The surface this binder covered was a patch of β-strands with helices and loops alongside, where aromatic and aliphatic side chains lay among polar and charged ones. It belonged to the UPF0225 protein ENJ13_06400 from Gammaproteobacteria, and the sequence used may represent just one domain of that protein.

Target sequence: MQTPPLTNCPCGSGRLFTHCCGQYFENESAPSSVEELMRSRYSAYTVNNGHYLLKTWHPATRPASLDLSQTEQCKWLGLAICSTREDADKASGIVEFIARYSAGNTVAVIHETSRFIKEEGRWYYVDGTISQPSQNSACPCHSGKKFKRCCGKQA

Starting minibinder, 69 residues: HFKVSDLRQIGVFGNPQLYVIEDKKSGEIIHVIVARDPSGELRSVIQLKDESLRSDVERVAEELARELQ

This is the structural model for those sequences.
């Protein structure tokens, strides 16, 4: 487990890790929004915190085990939250995001729309669907740039 | 001609299975994500630079998706 004492949070919020996602890892506190949960799960992947990932995964969709030993071959390069929606009536939420990563000197993205359910006051990740943005389309992150010049940029 | 690495542990986002494929001839690294679409059907997303490889990579991706059934 890495110890990022005075580090900006990997989730890209601009806050220090210990005041952002790190507060949830050790944890009596829980994320209060789907966006905070998604950011914290991304940060958990960057530091290989499988326990937090399984704890925040809804039991109905949770994998039996999570082997993070091979993620050392990948580097997480950043997270962009594209949109979020919460429906209080249904205790549910959606986050659309792009996570950038590299493997073998090639940069790629995961563009996912994730579903979340709130039970007993806590948000849980359920599942998600993926897509690939078109290279010449507006980047889903709403930067105003084409995808190939923004989240899809190689360098 | 392909070397396939399975990075399922990157399923950080739940559903997807991530594969990294190296074309041994050119050395190109190809990322294939296999996940369910909103209708529940398995699909693959292929991220490659050399479009001449797409047909071969699509065939490999279909085999990978079939193994997840």
């Amino acid at each position: 487990m890495q110890t990022p004492p005075l580090t900006n949070c990997p989730c890209g919020s601009g806050r220090l890790f210990t005041h952002c996602c790190g507060q949830y890892f050790e944890n009596e506190s829980a994320p209060s929004s789907v966006e905070e949960l998604m950011r914290s799960r991304y940060s958990a992947y960057t530091v290989n915190n499988g326990h937090y990932l399984l704890k925040t995964w809804h039991p109905a969709t949770r994998p039996a085990s999570l082997d993070l030993s091979q993620t050392e071959q990948c580097k997480w390069l950043g997270l962009a939250i594209c949109s979020t929606r919460e429906d209080a009536d249904k205790a549910s939420g959606i986050v659309e995001f792009i996570a950038r990563y590299s493997a073998g000197n090639t940069v790629a993205v995961i563009h996912e729309t994730s579903r979340f359910i709130k039970e007993e006051g806590r948000w849980y990740y359920v599942d998600g669907t993926i897509s690939q943005p078109s290279q010449n389309s507006a980047c889903p992150c709403h930067s105003g740039k084409k995808f190939k010049r923004c989240c899809g940029k190689q360098a | 001609h392909f070397k396939v690495s399975d990075l399922r542990q990157i399923g950080v986002f739940g559903n997807p299975q991530l594969y990294v494929i190296e074309d041994k001839k050119s050395g190109e690294i190809i990322h294939v994500i296999v996940a369910r679409d909103p209708s529940g059907e398995l699909r693959s997303v292929i991220q490659l630079k050399d479009e001449s490889l797409r047909s071969d990579v699509e065939r490999v991706a279909e085999e990978l998706a079939r193994e997840l059934q």

Every structure and outcome here came from computation, with nothing measured at the bench. Each variant was made by changing binder residues in the current lead, the best design up to that point. At first this was the starting design, which could not be placed on the target with any certainty.

## Variant 1: D6T + R36Y

D6T + R36Y was a probable impairment to predicted binding. A binder loop traded an acidic aspartate for threonine, and strand 3 traded a basic arginine for tyrosine. Neither design had a dependable position on the target, so no contact could explain the loss. The starting design remained the current lead.

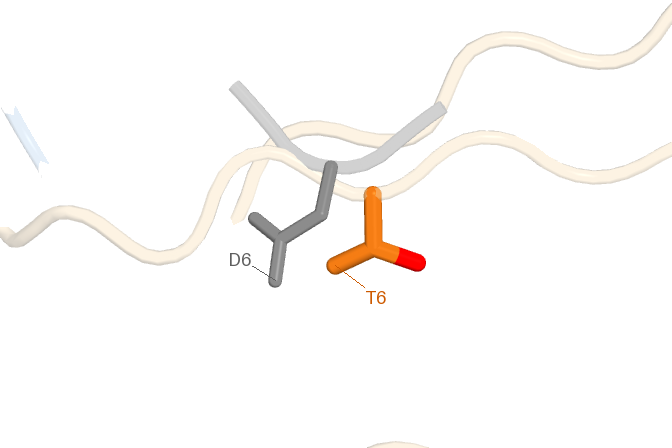
D6T, with the old binder laid onto the new pose, follows the close-up colours of gray for the old side chain, orange for the new and blue for target residues, though none is near enough to draw here. These views use one predicted model apiece and draw its polar contacts as dashes; the description keeps to bonds found in a majority of the models.

## Variant 2: F13M + Q47F

Against the target, F13M + Q47F was predicted to perform worse than the current lead. A flexible methionine replaced a rigid ring in a binder loop, while strand 4 gave up a hydrogen-bonding amide for phenylalanine. With the placement still uncertain, either change could have been responsible, and both were dropped.

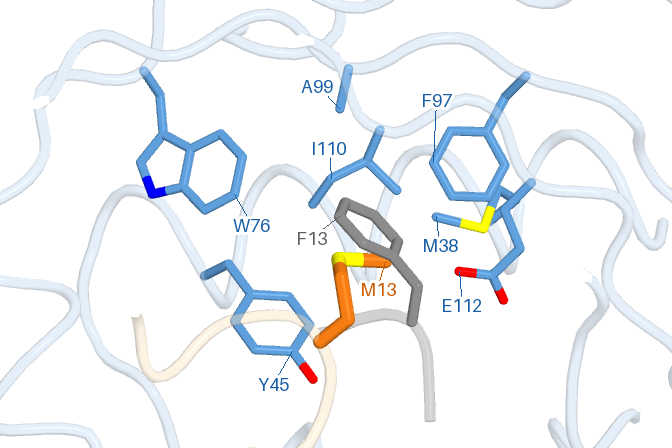
F13M is shown with target residues including M38, Y45, W76, F97 and I110.

## Variant 3: H31Y + K49L

With H31Y + K49L, the binder's predicted affinity slipped. The histidine on its strand 3 became a larger aromatic residue, and a charged loop lysine became a greasy leucine. There were no trustworthy contacts to say why this hurt, and neither change was kept.

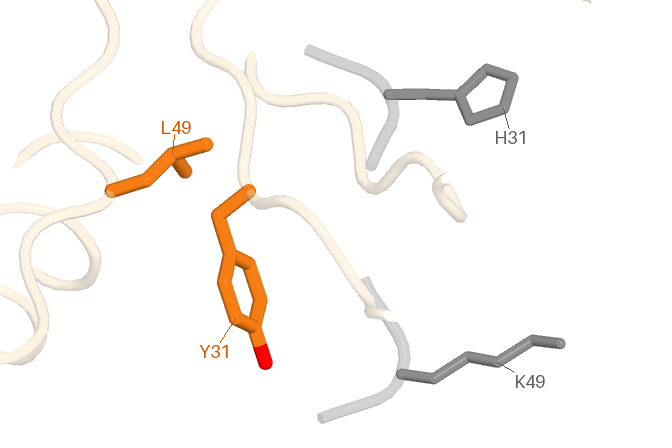
H31Y + K49L is shown with the old binder laid onto the new pose and no target residue within drawing range.

## Variant 4: I10M + G14Y

Carrying I10M + G14Y, the modelled complex appeared less stable than that of the current lead. Binder strand 1 lost a β-branched side chain, the kind that strands tend to favor, and a loop glycine gained a bulky ring. The loop may have needed glycine's backbone freedom, but the pose was too doubtful to tell. The pair was set aside.

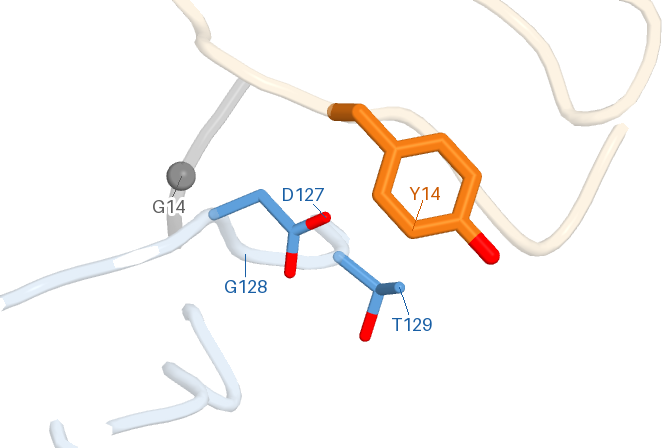
G14Y appears near target D127, G128 and T129, with the old binder laid onto the new pose.

## Variant 5: R36E + V45E

Following R36E + V45E, computed binding was essentially unchanged. The pair reversed a charge on binder strand 3 and put another glutamate in place of a valine on strand 4. A tie between two poorly placed designs said little about what those positions tolerated, and the current lead stayed.

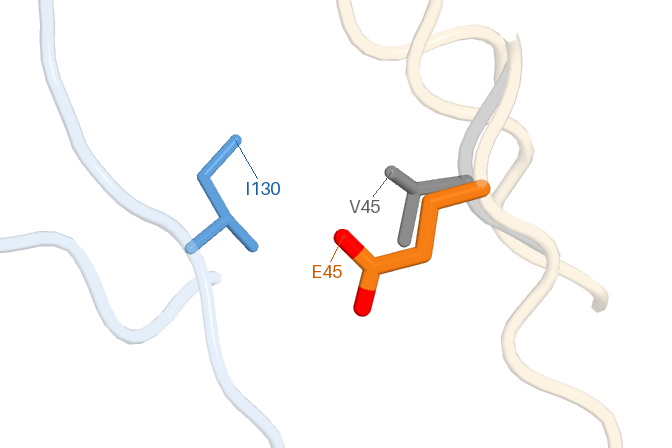
V45E appears beside target I130, with the old binder laid onto the new pose.

## Variant 6: F13L + R36H

For F13L + R36H, the prediction was a probable impairment. The binder's loop phenylalanine shrank to leucine, which kept it hydrophobic, and the long arginine on strand 3 became a shorter, mostly neutral histidine. No reliable interface emerged to account for the result, and the variant was discarded.

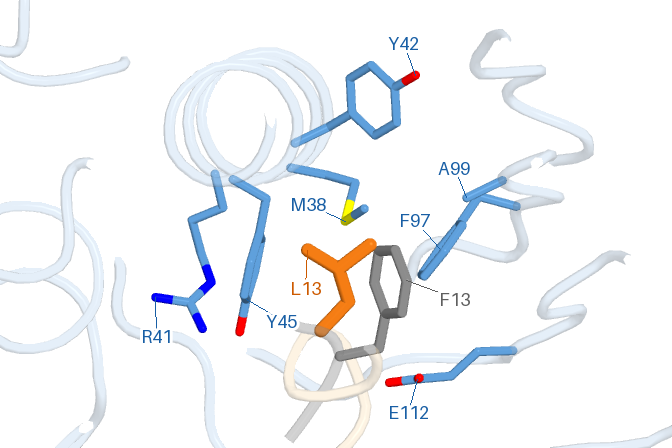
F13L is shown among target residues including M38, R41, Y42, Y45 and F97.

## Variant 7: F13M + V45I

The F13M + V45I variant was predicted to perform on par with the current lead, and did not replace it. Methionine again took the binder's loop position, this time with a slightly larger branched residue on strand 4. Since F13M had fared worse alongside Q47F, the partner change seemed to matter, although the docking remained unresolved.

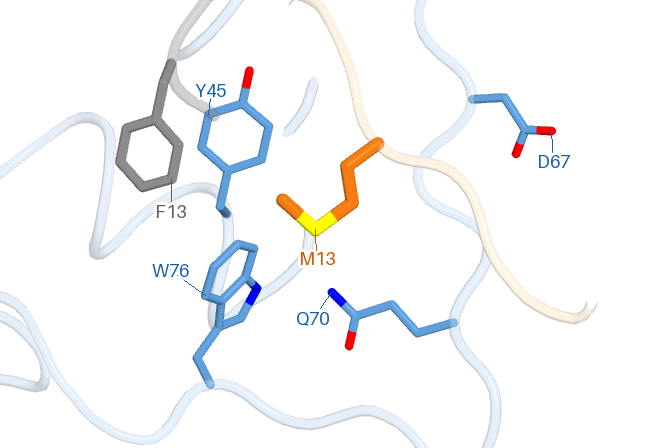
F13M appears with target Y45, D67, Q70 and W76, with the old binder laid onto the new pose.

## Variant 8: Q9N + H31F

When Q9N + H31F was made, expected affinity fell. An amide on binder strand 1 was shortened by one carbon, and the histidine on strand 3 gave way to a ring with no polar atoms. This echoed the loss with H31Y, but a second change and an unsettled pose clouded both cases. Nothing was carried forward.

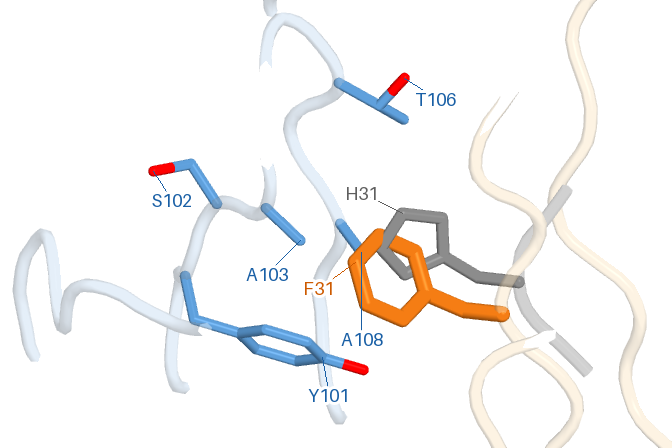
H31F is shown with target Y101, S102, A103, T106 and A108.

## Variant 9: D6L + I29M

With D6L + I29M, the predicted complex looked less stable than the current lead's. Leucine removed a negative charge from a binder loop, and methionine replaced a branched isoleucine on strand 3. The binder still had no well-defined seat, which left the decline unexplained, and both changes were dropped.

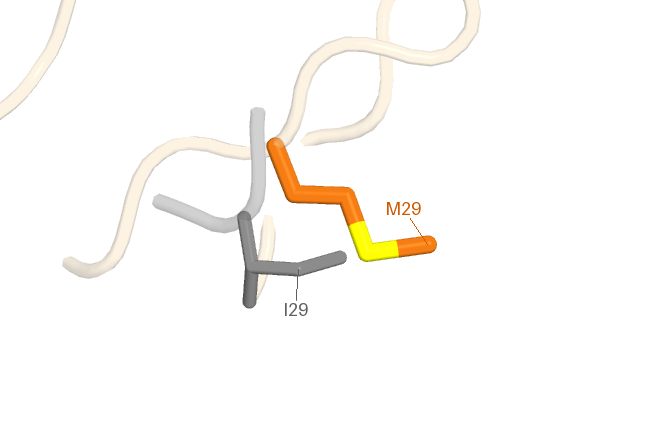
I29M is shown with the old binder laid onto the new pose and no target residue close enough to draw.

## Variant 10: V12T + Q47F

After V12T + Q47F, the complex showed impaired binding in the prediction. Threonine kept valine's shape on binder strand 1 but introduced a hydroxyl, while strand 4 again lost its glutamine. Q47F had now appeared in two losses, a hint against it that the uncertain structures could not confirm. The current lead held.

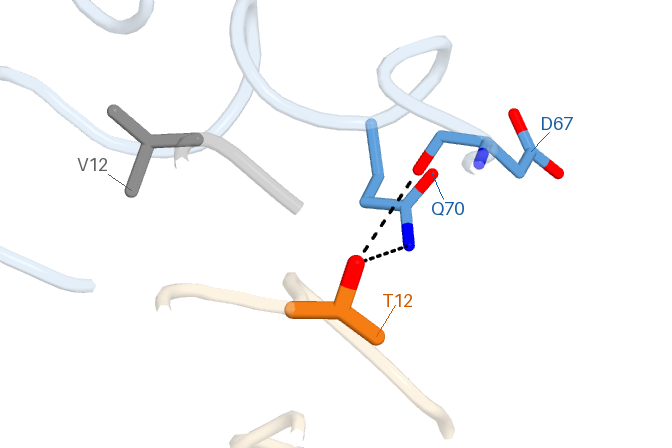
V12T appears near target D67 and Q70, with the old binder laid onto the new pose.

## Variant 11: F13V + Q47R

F13V + Q47R came out as a probable setback for predicted binding. The binder's loop ring was cut down to a small valine, and strand 4 gained a long, positively charged arginine. Without a credible pose, the cause could not be traced, and the starting design stayed in front.

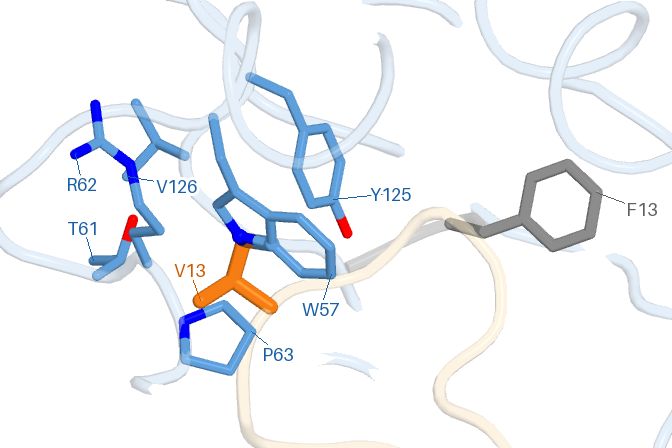
F13V appears with target residues including W57, R62, P63 and Y125, with the old binder laid onto the new pose.

## Variant 12: K3S + K24E

Against the target, K3S + K24E was predicted to perform far better than the current lead. Two binder loop lysines were replaced, one by a small polar serine and the other by an acidic glutamate. The binder now took up a well-defined position, yet neither new residue made a consistent contact with the target.

Direct contacts therefore did not explain the gain. The more negative net charge may have suited the target, or the new loop residues may have steadied the binder's own fold. Neither change was tested alone, and both went forward in the new current lead.

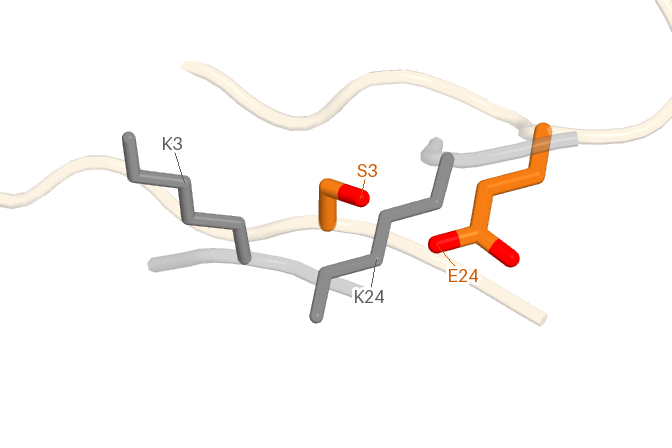
K3S + K24E is shown with no target residue near enough to draw.

## Variant 13: Q9L + V12I

With Q9L + V12I, predicted affinity dropped sharply. Both positions lay on binder strand 1. In the current lead, Q9 had grazed the target loop at S65 through L68 and at T71, while V12 had rested against target Y45 and W76.

The variant lost its defined placement. Leucine may have been a poor neighbor for that partly polar loop, or isoleucine may not have fitted this particular arrangement of the strand. The two effects could not be separated, and the pair was rejected.

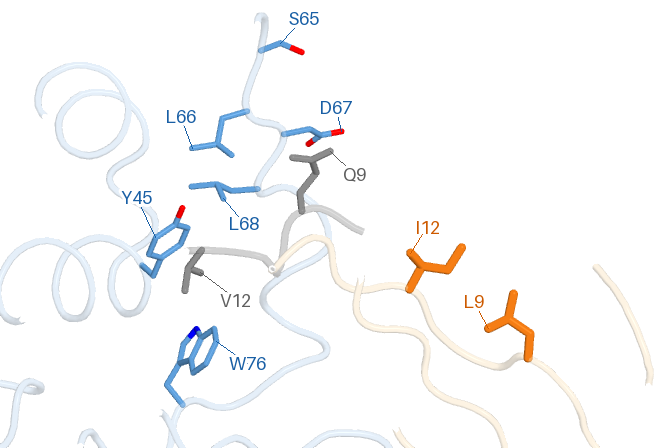
Q9L + V12I is laid onto the earlier design's pose, with target Y45, S65, L66, D67, L68 and W76.

## Variant 14: G14A + A35L

Carrying G14A + A35L, the modelled complex appeared far less stable than the current lead's. The binder's loop residue G14 had made a backbone hydrogen bond to target Y125, and A35 on binder strand 3 had sat against target I130.

Both changes enlarged small residues at the interface, and the pose became unreliable. Alanine may have restricted a backbone shape that glycine allowed, or leucine may have crowded target I130. Neither was kept.

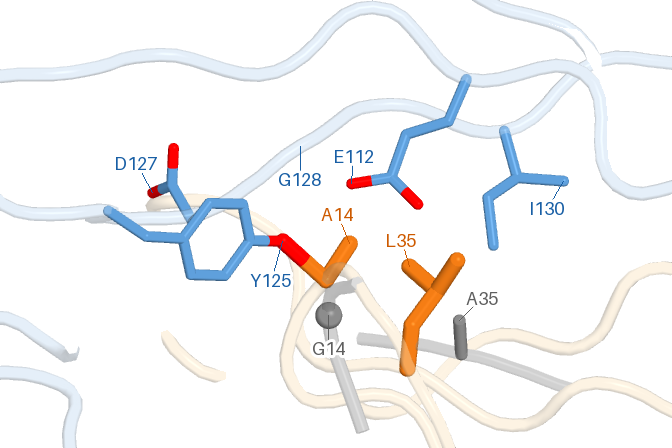
G14A + A35L is shown with target E112, Y125, D127, G128 and I130.

## Variant 15: N15L + P38Q

Following N15L + P38Q, computed binding was severely impaired. Both residues sat in binder loops, where N15 had leaned on target W57 and P38 had lain against target D127 and G128.

Afterward the binder could no longer be placed with confidence. Asparagine often supports tight turns and proline stiffens a backbone, so the changes may have disturbed loop shape as well as local packing. The current lead kept both original residues.

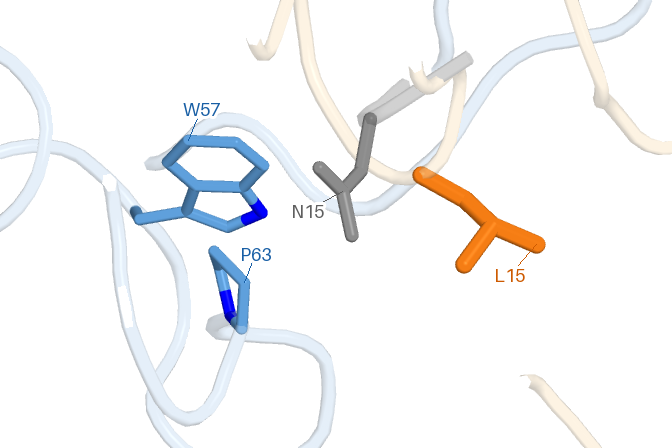
N15L is shown with target W57 and P63.

## Variant 16: L7K + L18Y

L7K + L18Y was a probable impairment in the modelled complex. The binder's loop residue L7 had touched target Q73, whereas lysine found no lasting partner. On binder strand 2, L18 had met target Y101, and the larger tyrosine reached target W76 and I110 as well.

That wider reach did not make a better design. The lost loop contact may have outweighed it, or tyrosine's bulk and hydroxyl may have sat awkwardly in a largely nonpolar patch. The variant was set aside.

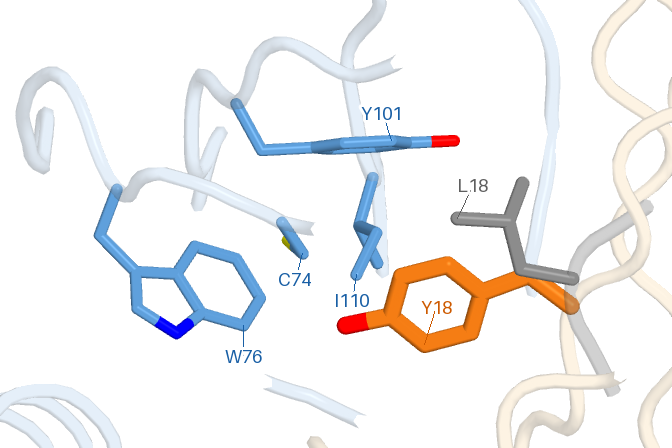
L18Y is shown with target C74, W76, Y101 and I110.

## Variant 17: G11A + V12I

The G11A + V12I variant was predicted to perform far better than the current lead. On binder strand 1, G11 had only brushed target Y45, and V12 had pressed against target Y45 and W76. Now the pose shifted, bringing A11 against target C74 and I12 against target L66, both suitable partners for aliphatic side chains.

The effects spread along the binder. Its I10 gained packing with target Y101, and its loop formed new backbone hydrogen bonds, from G14 to target Y45 and from N15 to target Y125. These replaced the backbone bonds from binder F13 and G14 to target Y125, and binder L7 lost touch with target Q73.

V12I had been part of a large loss when paired with Q9L, so it was no guarantee of success. Alanine may have firmed up the strand and let isoleucine find a better seat, but no variant isolated either change. Both joined K3S + K24E in the current lead.

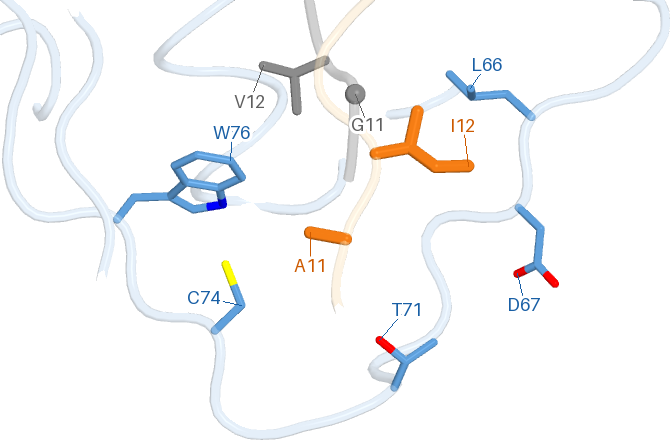
G11A + V12I appears with target L66, D67, T71, C74 and W76, with the old binder laid onto the new pose.

## Variant 18: L18R + I46R

Once L18R + I46R was made, expected affinity fell steeply. In the current lead, L18 on binder strand 2 was nestled among target W76, Y101 and I110, while I46 on binder strand 4 had no regular contact with the target.

The variant had no dependable pose. Burying a charged arginine in that hydrophobic cluster was a plausible cause, although I46R could also have unsettled the binder's own fold. Both changes were dropped.

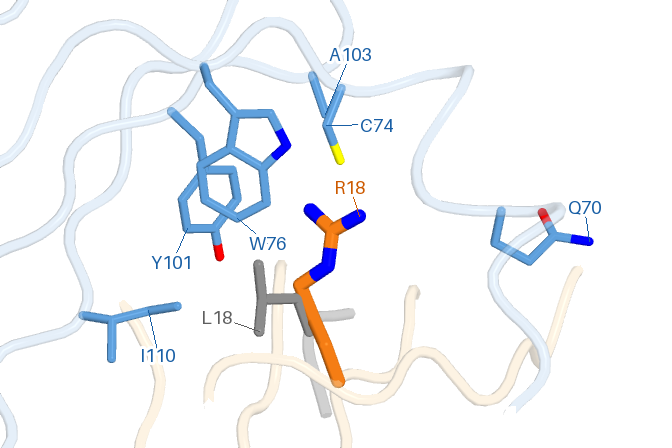
L18R is shown with target residues including C74, W76, Y101 and I110.

## Variant 19: E22V + R43E

With E22V + R43E, the predicted complex looked far less stable than the current lead's. Position 22 on binder strand 2 had no persistent target contact before or after. On binder strand 4, R43 had skimmed target T129 and I130, whereas glutamate packed against target I130 and hydrogen-bonded to its backbone.

Farther away, binder H31 gained a hydrogen bond to target Y101 but lost its packing with target A103. The backbone bond from binder N15 to target Y125 also vanished, as did the contact between binder P16 and target E112. These distant losses may have outweighed the gains, and the pair was not adopted.

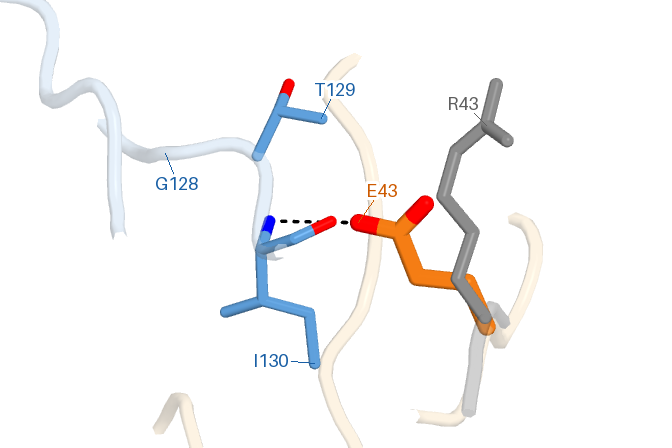
R43E is shown with target G128, T129 and I130.

## What the target wanted

The best design overall carried K3S + G11A + V12I + K24E. It had a confidently modelled interface and was predicted to bind far better than the starting design.

Final sequence: HFSVSDLRQIAIFGNPQLYVIEDEKSGEIIHVIVARDPSGELRSVIQLKDESLRSDVERVAEELARELQ

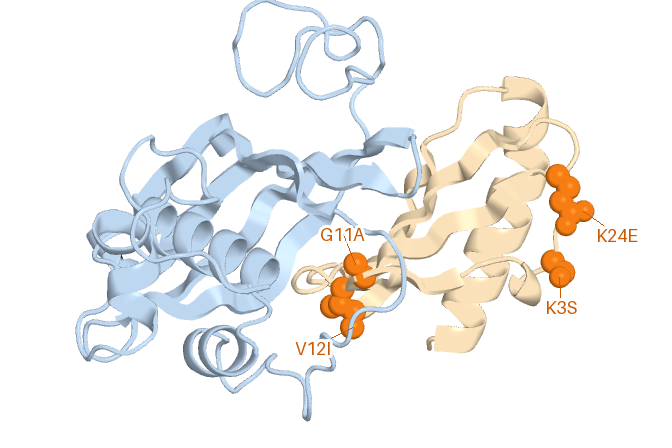
The whole final complex is shown with the target in pale blue, the binder in pale orange and the side chains that differ from the start as orange spheres.

The predictions favored a hydrophobic center built from binder strand 1, the following loop and strand 2. The binder's aliphatic I10, A11 and I12 together covered target L66, C74 and Y101. The ring of binder F13 sat among target M38, Y42, Y45, W76, F97, A99 and I110, and binder L18 supplied a medium-sized nonpolar side chain against target W76, Y101 and I110. Between them, the binder's turn-friendly G14 and N15 made backbone hydrogen bonds to target Y45 and Y125, and its P16 met target E112.

Along the rest of the interface, the favored design mixed compact nonpolar residues with a few polar ones. Binder I33, A35 and V45 gathered around target I130, binder I29 touched target T106, and binder P38 lay against target R115 and D127. The binder's H31 hydrogen-bonded to target T106, and its Q47 to the backbone of target V107. Away from the interface, the predictions preferred serine and glutamate together over lysines at binder positions 3 and 24.

Because every change came in a pair, the warnings were tentative, especially those from variants made before the binder had a defined pose. On the binder, the predictions leaned against shrinking F13 to leucine or valine, enlarging G14 or A35, replacing N15 or P38, and putting arginine or tyrosine at position 18. They also disfavored variants that replaced Q9, H31 or Q47, and those that gained a local contact while giving up others. What they favored was a snug nonpolar center, with small residues where the fit was close and the loop's backbone free to hydrogen-bond to the target's tyrosines.